The target was a bacterial Roadblock/LAMTOR2 domain-containing protein. Its site combined a stretch of β-strand with neighbouring helices and loops.

Target sequence: MFQAVLKEIVENTEGGIATLLMDFEGIAVDSYSRNGAEFDISTIGAEFSVVLKSIQRAAEMLEAGPTAEVAIQAEKVTTLIRVVNNAYFVAFSMSPDANMGKARYMLRTKVPLLLKELS

Starting nanobody (VHH): EVQLVESGGGVVQPGGSLRLSCAASGFTISRVIMYWYRQAAGIERELIASITGGGTTNYVDSVKGRFTISRDNSENTMYLQMNSLRAEDTGLYYCARQAGGTSPSDLLNRKRNDYWGQGTLVTVSS

Predicted starting complex, target first:
Amino acid sequence: MFQAVLKEIVENTEGGIATLLMDFEGIAVDSYSRNGAEFDISTIGAEFSVVLKSIQRAAEMLEAGPTAEVAIQAEKVTTLIRVVNNAYFVAFSMSPDANMGKARYMLRTKVPLLLKELS
Amino acid sequence: EVQLVESGGGVVQPGGSLRLSCAASGFTISRVIMYWYRQAAGIERELIASITGGGTTNYVDSVKGRFTISRDNSENTMYLQMNSLRAEDTGLYYCARQAGGTSPSDLLNRKRNDYWGQGTLVTVSS
Repeated sequence: MFQAVLKEIVENTEGGIATLLMDFEGIAVDSYSRNGAEFDISTIGAEFSVVLKSIQRAAEMLEAGPTAEVAIQAEKVTTLIRVVNNAYFVAFSMSPDANMGKARYMLRTKVPLLLKELS
Repeated sequence: EVQLVESGGGVVQPGGSLRLSCAASGFTISRVIMYWYRQAAGIERELIASITGGGTTNYVDSVKGRFTISRDNSENTMYLQMNSLRAEDTGLYYCARQAGGTSPSDLLNRKRNDYWGQGTLVTVSS
């Protein structure tokens, strides 16, 4: 169940706001938002797919291998993006004062459960 | 190519039931968020229900408790079970999915590339 995993990531990270599972064509698969409000990050998730493709191009120029994670730390929201495989990624938005170590732990331990369902 | 084909519409009396189908091809229905919309005459299409890739459903208040979204992943088909139908449920019913792109410019335009079926007509009348 995608949403149960996405919910767990948000609910177990203090300051967690929302998670989005999306493919690199910009198609949302599932999402969860803490408030349950109509607002969700799927509208902006397509922008993440474009950004990730650009970052991967730079990584290839460095011969760094596939991108695993991108962090966007902004004044009002921090977003961690974890690449699930060559087709999907998870974006996790949180408050800027959220515990980044916990957020990365949640992504590292829970995202493989999503991969099992996607393969 | 992405195709969506709605079926199951018809004429039914108030209080009756219908089950709509949305047959999808060109993509896997359990890997996207799918939507049901309806359009009454003279009114813009309104979203009435959705189902995520993981199977989580959402409904607008006007249909909650009366309509149920479901799907059969092996047949790549989504359904809308409509019960306790009312005259105001009359309209053209569409299934839809979010558009995607194969290039950066396509992804930046995704809002304008939603995929829709041709619709199936539901008429609730005595």

All structures and binding outcomes here came from computed models of the complex, and none was measured. Numbering is sequential along each chain and follows no antibody scheme.

Initially, binder I33, G53 and G101 made backbone hydrogen bonds with target A28, V29 and E25, respectively. Binder T52 and G54 hydrogen-bonded to target D30, and binder R31 to the backbone of target E117. Each trial made replacements in the best nanobody so far, called the template.

Trial 1 combined G100F and L107H in CDR3 and was predicted to weaken binding. Binder G100 had grazed target E25 and I27, while binder L107 had rested against target V50. The variant could not be placed reliably, so its contacts offered no explanation.

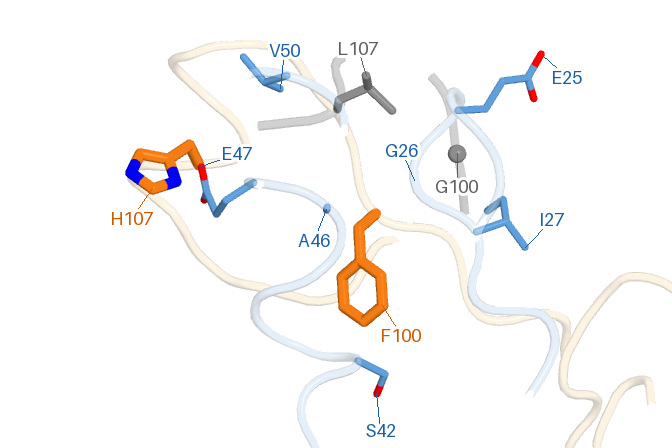
G100F and L107H on the template's pose near target E25, I27 and V50, with old side chains gray, new ones orange and target residues blue. Only one of the repeated predictions is pictured each time, with dashes for its possible hydrogen bonds; a bond that most other predictions lack is treated as absent in the text.

Trial 2, T52R in CDR2, gave a much poorer predicted binder. The threonine had both touched and hydrogen-bonded to target D30, and no dependable pose emerged with arginine. Despite its complementary charge, arginine was probably too long for this spot.

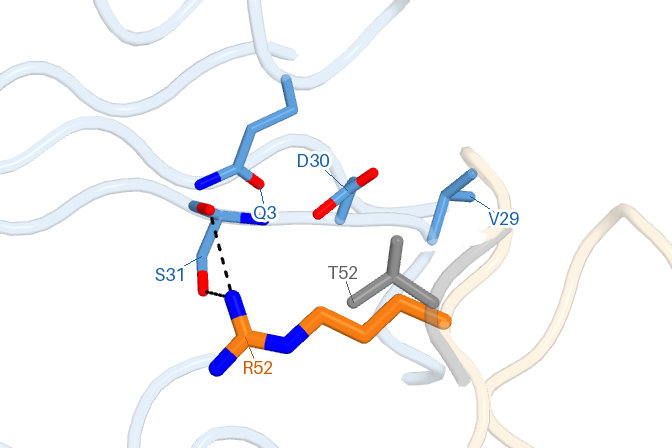
T52R beside target Q3, V29, D30 and S31.

Trial 3 paired K111R with D114F in CDR3 and left predicted binding about unchanged. Neither original residue had held a steady contact. Binder R111 now met target T43 and formed a salt bridge with target E47, while binder F114 stayed unengaged. The added contacts brought no net benefit, and the template was kept.

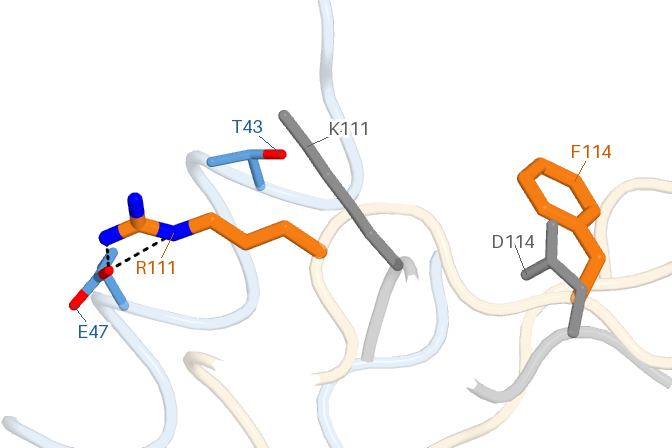
K111R and D114F with target T43 and E47.

In trial 4, G53I in CDR2 joined L107W and K111Q in CDR3, and the predicted effect was strongly negative. Binder G53 had paired with the backbone of target V29, but the variant found no reliable placement. A branched side chain may have crowded that pairing, although the bulky tryptophan could also have interfered.

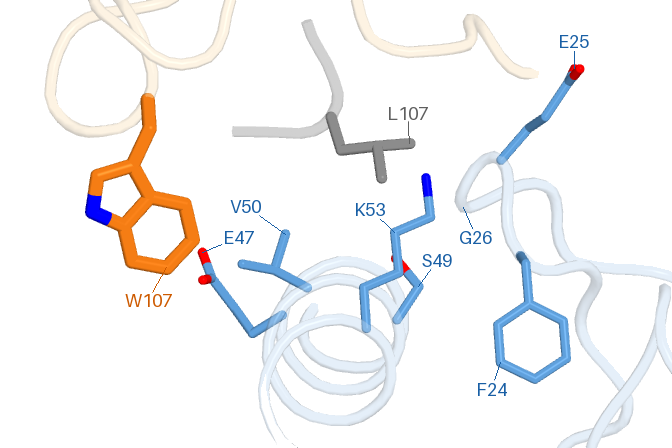
L107W on the template's pose near target E47, V50 and K53.

Trial 5 introduced V32A in CDR1 with G100Y and G101V in CDR3, and was predicted to strengthen binding. The pose shifted, and binder Y100 lay against target A46. Binder A32 only brushed target I27, where valine had packed, while binder I33 and R97 gained contact with target V29 and I27, respectively. The backbone bond to target E25 and the leucine contact with target V50 were lost. The new packing perhaps outweighed these losses, though no replacement could be credited alone. All three entered the template.

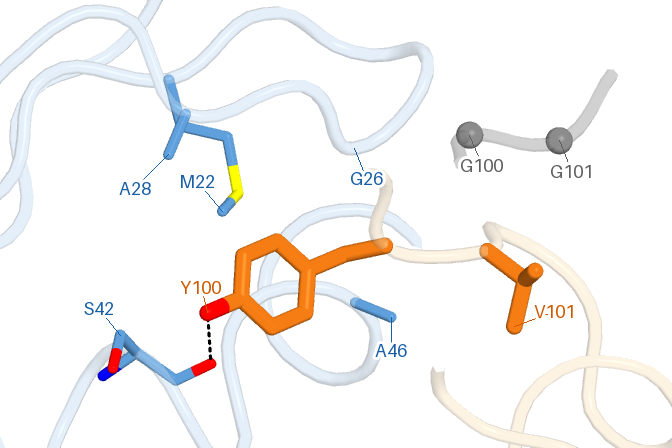
G100Y and G101V near target M22, G26, S42 and A46, with the old binder laid onto the new pose.

Trial 6, R97L in CDR3, produced a better predicted binder and was carried forward. Leucine touched target I27 more lightly than arginine had, but binder Y100 gained target T43, and binder L107 settled against target A46 and V50. The benefit was plausibly indirect, with a smaller, neutral residue letting the loop fit the helix better.

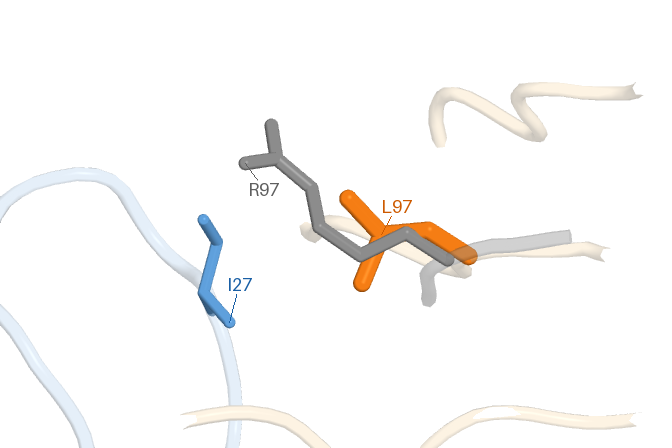
R97L next to target I27.

Trial 7 combined T52Y in CDR2 with Y100H in CDR3 and was predicted to weaken binding greatly. The nanobody took a different pose, in which binder residue 52 left target D30 for target F2, V29 and L118. Binder Y100 had covered target M22, S42 and T43 and shared a backbone bond with target G26, whereas histidine merely skimmed target N86. Two anchoring points were thus lost together.

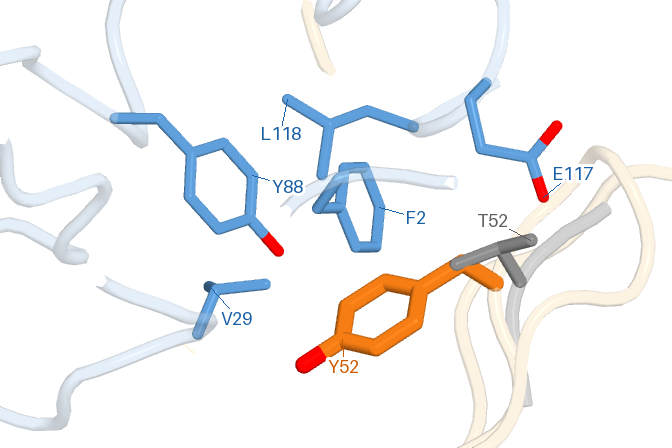
T52Y near target F2, V29 and L118, with the old binder laid onto the new pose.

Trial 8 brought T52S in CDR2 together with S103M and L107R in CDR3, giving a far poorer predicted binder. Its placement was uncertain. Serine kept a hydroxyl but lacked the methyl group that may have helped threonine fit against target D30. Both CDR3 positions had been near target V50, so longer side chains there were another possible cause.

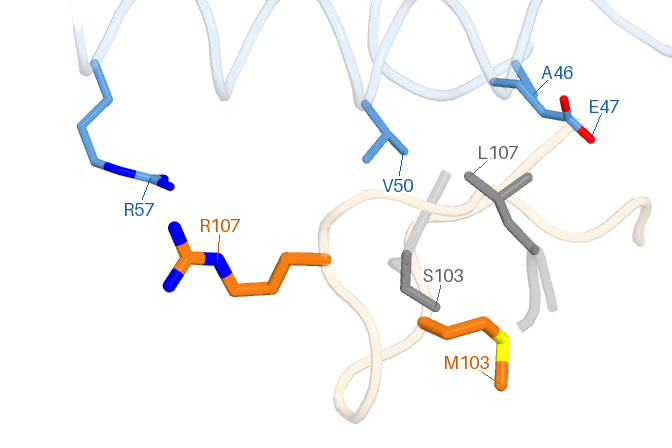
S103M and L107R on the template's pose near target A46, E47, V50 and R57.

For trial 9, I33R in CDR1 with Y100H in CDR3, the predicted effect was sharply negative. Binder I33 had lain along target A28, V29 and D30, and the variant had no convincing pose. Placing a charge against that strand could have been costly, as could shrinking the aromatic ring beside target M22.

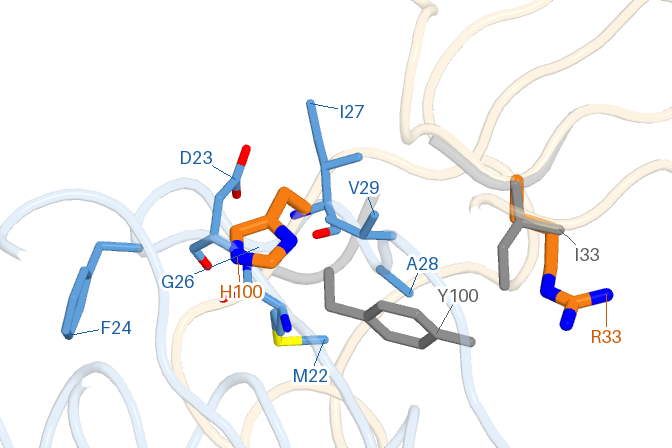
I33R and Y100H on the template's pose near target M22, G26, A28 and V29.

Trial 10 tested G53L in CDR2 with L97T and S103T in CDR3, and was predicted to weaken binding substantially. No trustworthy pose resulted. The two CDR3 residues had made only glancing contacts, so suspicion fell on losing the glycine next to target V29, although that replacement was not isolated.

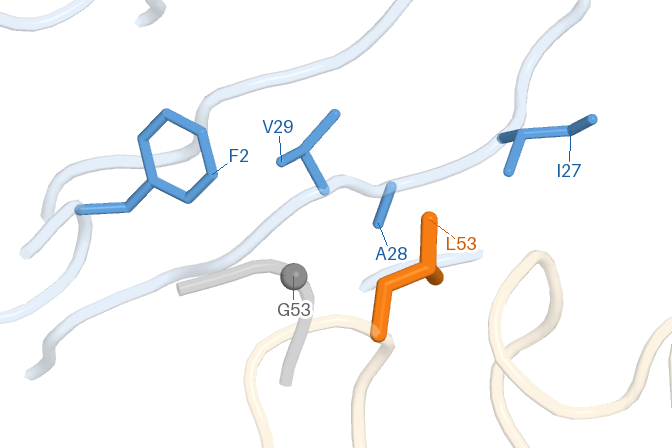
G53L beside target F2, I27, A28 and V29.

Trial 11 made A99Q and L107D in CDR3, with a positive predicted effect. Where alanine had scarcely reached the target, binder Q99 hydrogen-bonded to the backbone of target E25 and leaned on target I27. Binder D107 gave up leucine's contacts with target A46, E47 and V50, while binder T102 gained target E47 and binder R110 gained target I44. Glutamine's reach and amide group may have supplied the improvement, but the replacements were tested only together. Both joined the template.

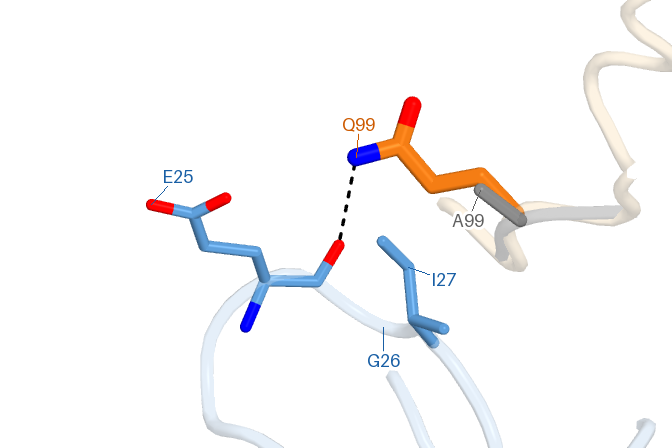
A99Q with target E25, G26 and I27.

Trial 12, T52I in CDR2 plus R110T in CDR3, yielded a much poorer predicted binder. The model could not settle on a pose. Isoleucine had no hydroxyl to offer target D30, and threonine was probably too short to span target T43, I44 and E47 as arginine had.

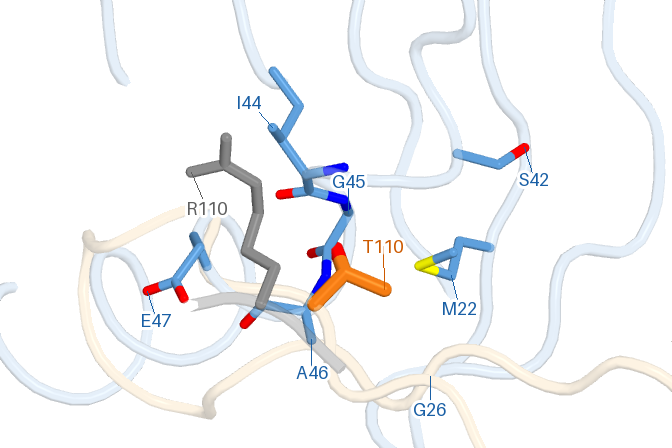
R110T on the template's pose near target S42, I44 and E47.

Trial 13 made the single CDR3 replacement Y100G, which was predicted to weaken binding severely. It removed the ring that had rested on target M22, S42 and T43, and no reliable pose remained. Glycine's flexibility may also have loosened the backbone bond to target G26. This template evidently depended on the tyrosine.

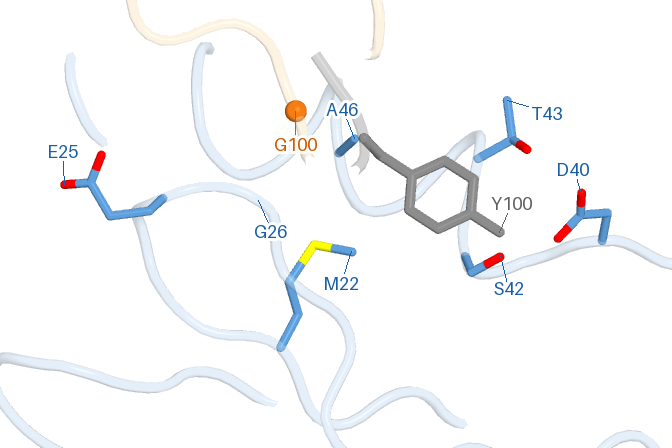
Y100G near target M22, G26, S42 and T43.

In trial 14, A32I in CDR1 had a large negative predicted effect. Isoleucine pressed against target I27, which alanine had only grazed. However, binder L97 lost that same residue, binder I33 lost target D30, and binder T102 lost target E47. Although binder Y100 gained target A46, the extra bulk seemed to disturb the wider fit.

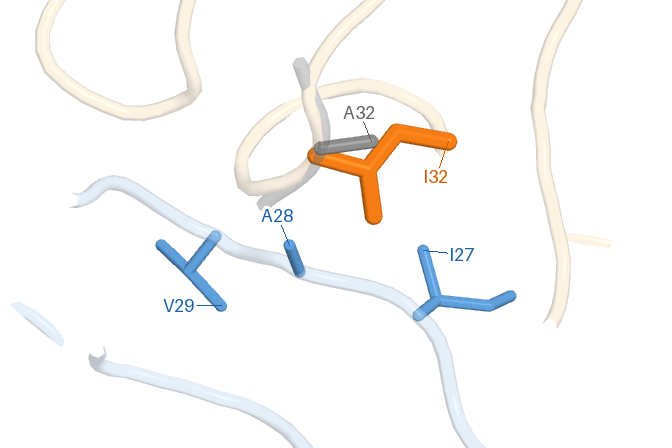
A32I beside target I27, A28 and V29.

Trial 15 combined A32F in CDR1 with T102N and R110L in CDR3, and the variant was a far poorer predicted binder. It could not be positioned with confidence. Phenylalanine may have crowded the strand around target I27, while the other replacements altered two residues that had both contacted target E47.

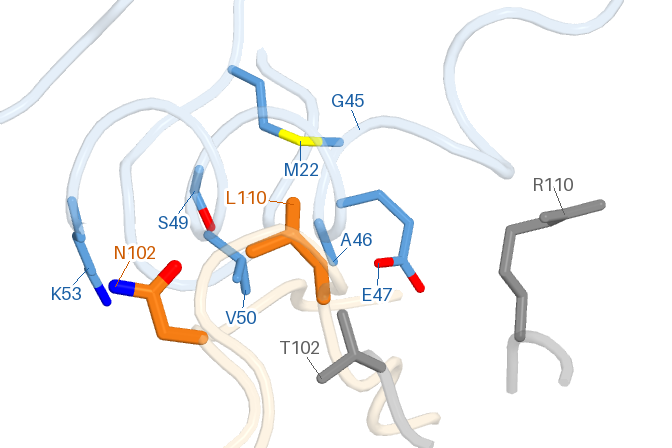
T102N and R110L on the template's pose near target A46, E47 and V50.

Trial 16 paired R31M in CDR1 with S103T in CDR3 and was predicted to weaken binding markedly. Arginine had hydrogen-bonded to the backbone of target E117 and L118. Methionine instead nestled among target F2, V29, Y88 and L118, and binder G54 lost its bond to target D30. Binder residue 103 had no steady contact either way, suggesting that hydrophobic packing had failed to make up for the lost hydrogen bonds.

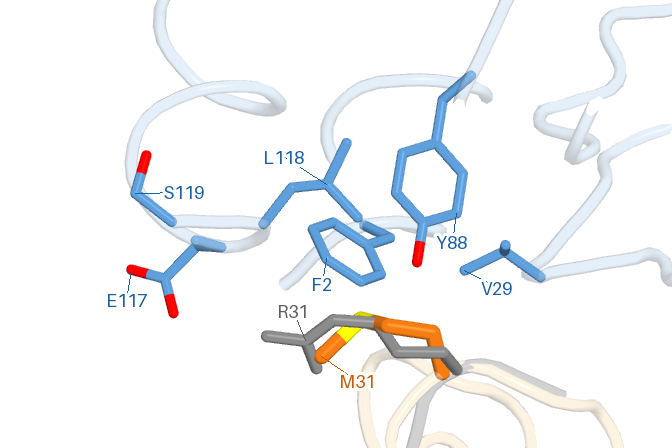
R31M among target F2, V29, Y88, E117 and L118.

The best design was the template from trial 11, carrying V32A, R97L, A99Q, G100Y, G101V and L107D. It was a far better predicted binder than the starting nanobody, with a confidently modelled interface.

Final sequence: EVQLVESGGGVVQPGGSLRLSCAASGFTISRAIMYWYRQAAGIERELIASITGGGTTNYVDSVKGRFTISRDNSENTMYLQMNSLRAEDTGLYYCALQQYVTSPSDDLNRKRNDYWGQGTLVTVSS

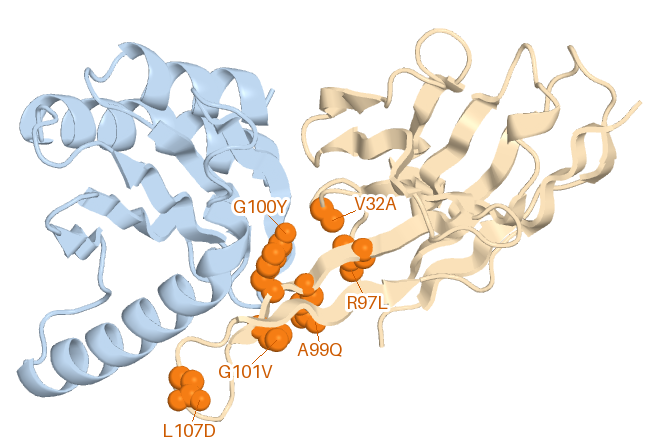
The whole final complex, with the target pale blue, the binder pale orange and side chains that differ from the start as orange spheres.

Overall, the predictions favored a binder that paired closely with the backbone of target A28 and V29. That fit used hydrophobic I33, small A32 and G53 on the binder, with its T52 hydroxyl and G54 backbone bonding to target D30. Binder R31 supplied hydrogen bonds near the target's C-terminus. In CDR3, the favored arrangement put aromatic Y100 against target M22, S42 and T43, neutral L97 and Q99 against target I27, and the glutamine within bonding reach of target E25. Binder T102 and the long R110 lay along the helix around target E47.

The predictions disfavored bulk at binder position 32, arginine at 52 and removal of the ring at 100. Every other variant replacing binder R31, I33, T52, G53, T102 or R110 also fared far worse, though each carried additional replacements. New salt bridges or hydrophobic contacts were no guarantee of stronger predicted binding, especially when they displaced existing contacts along the strand.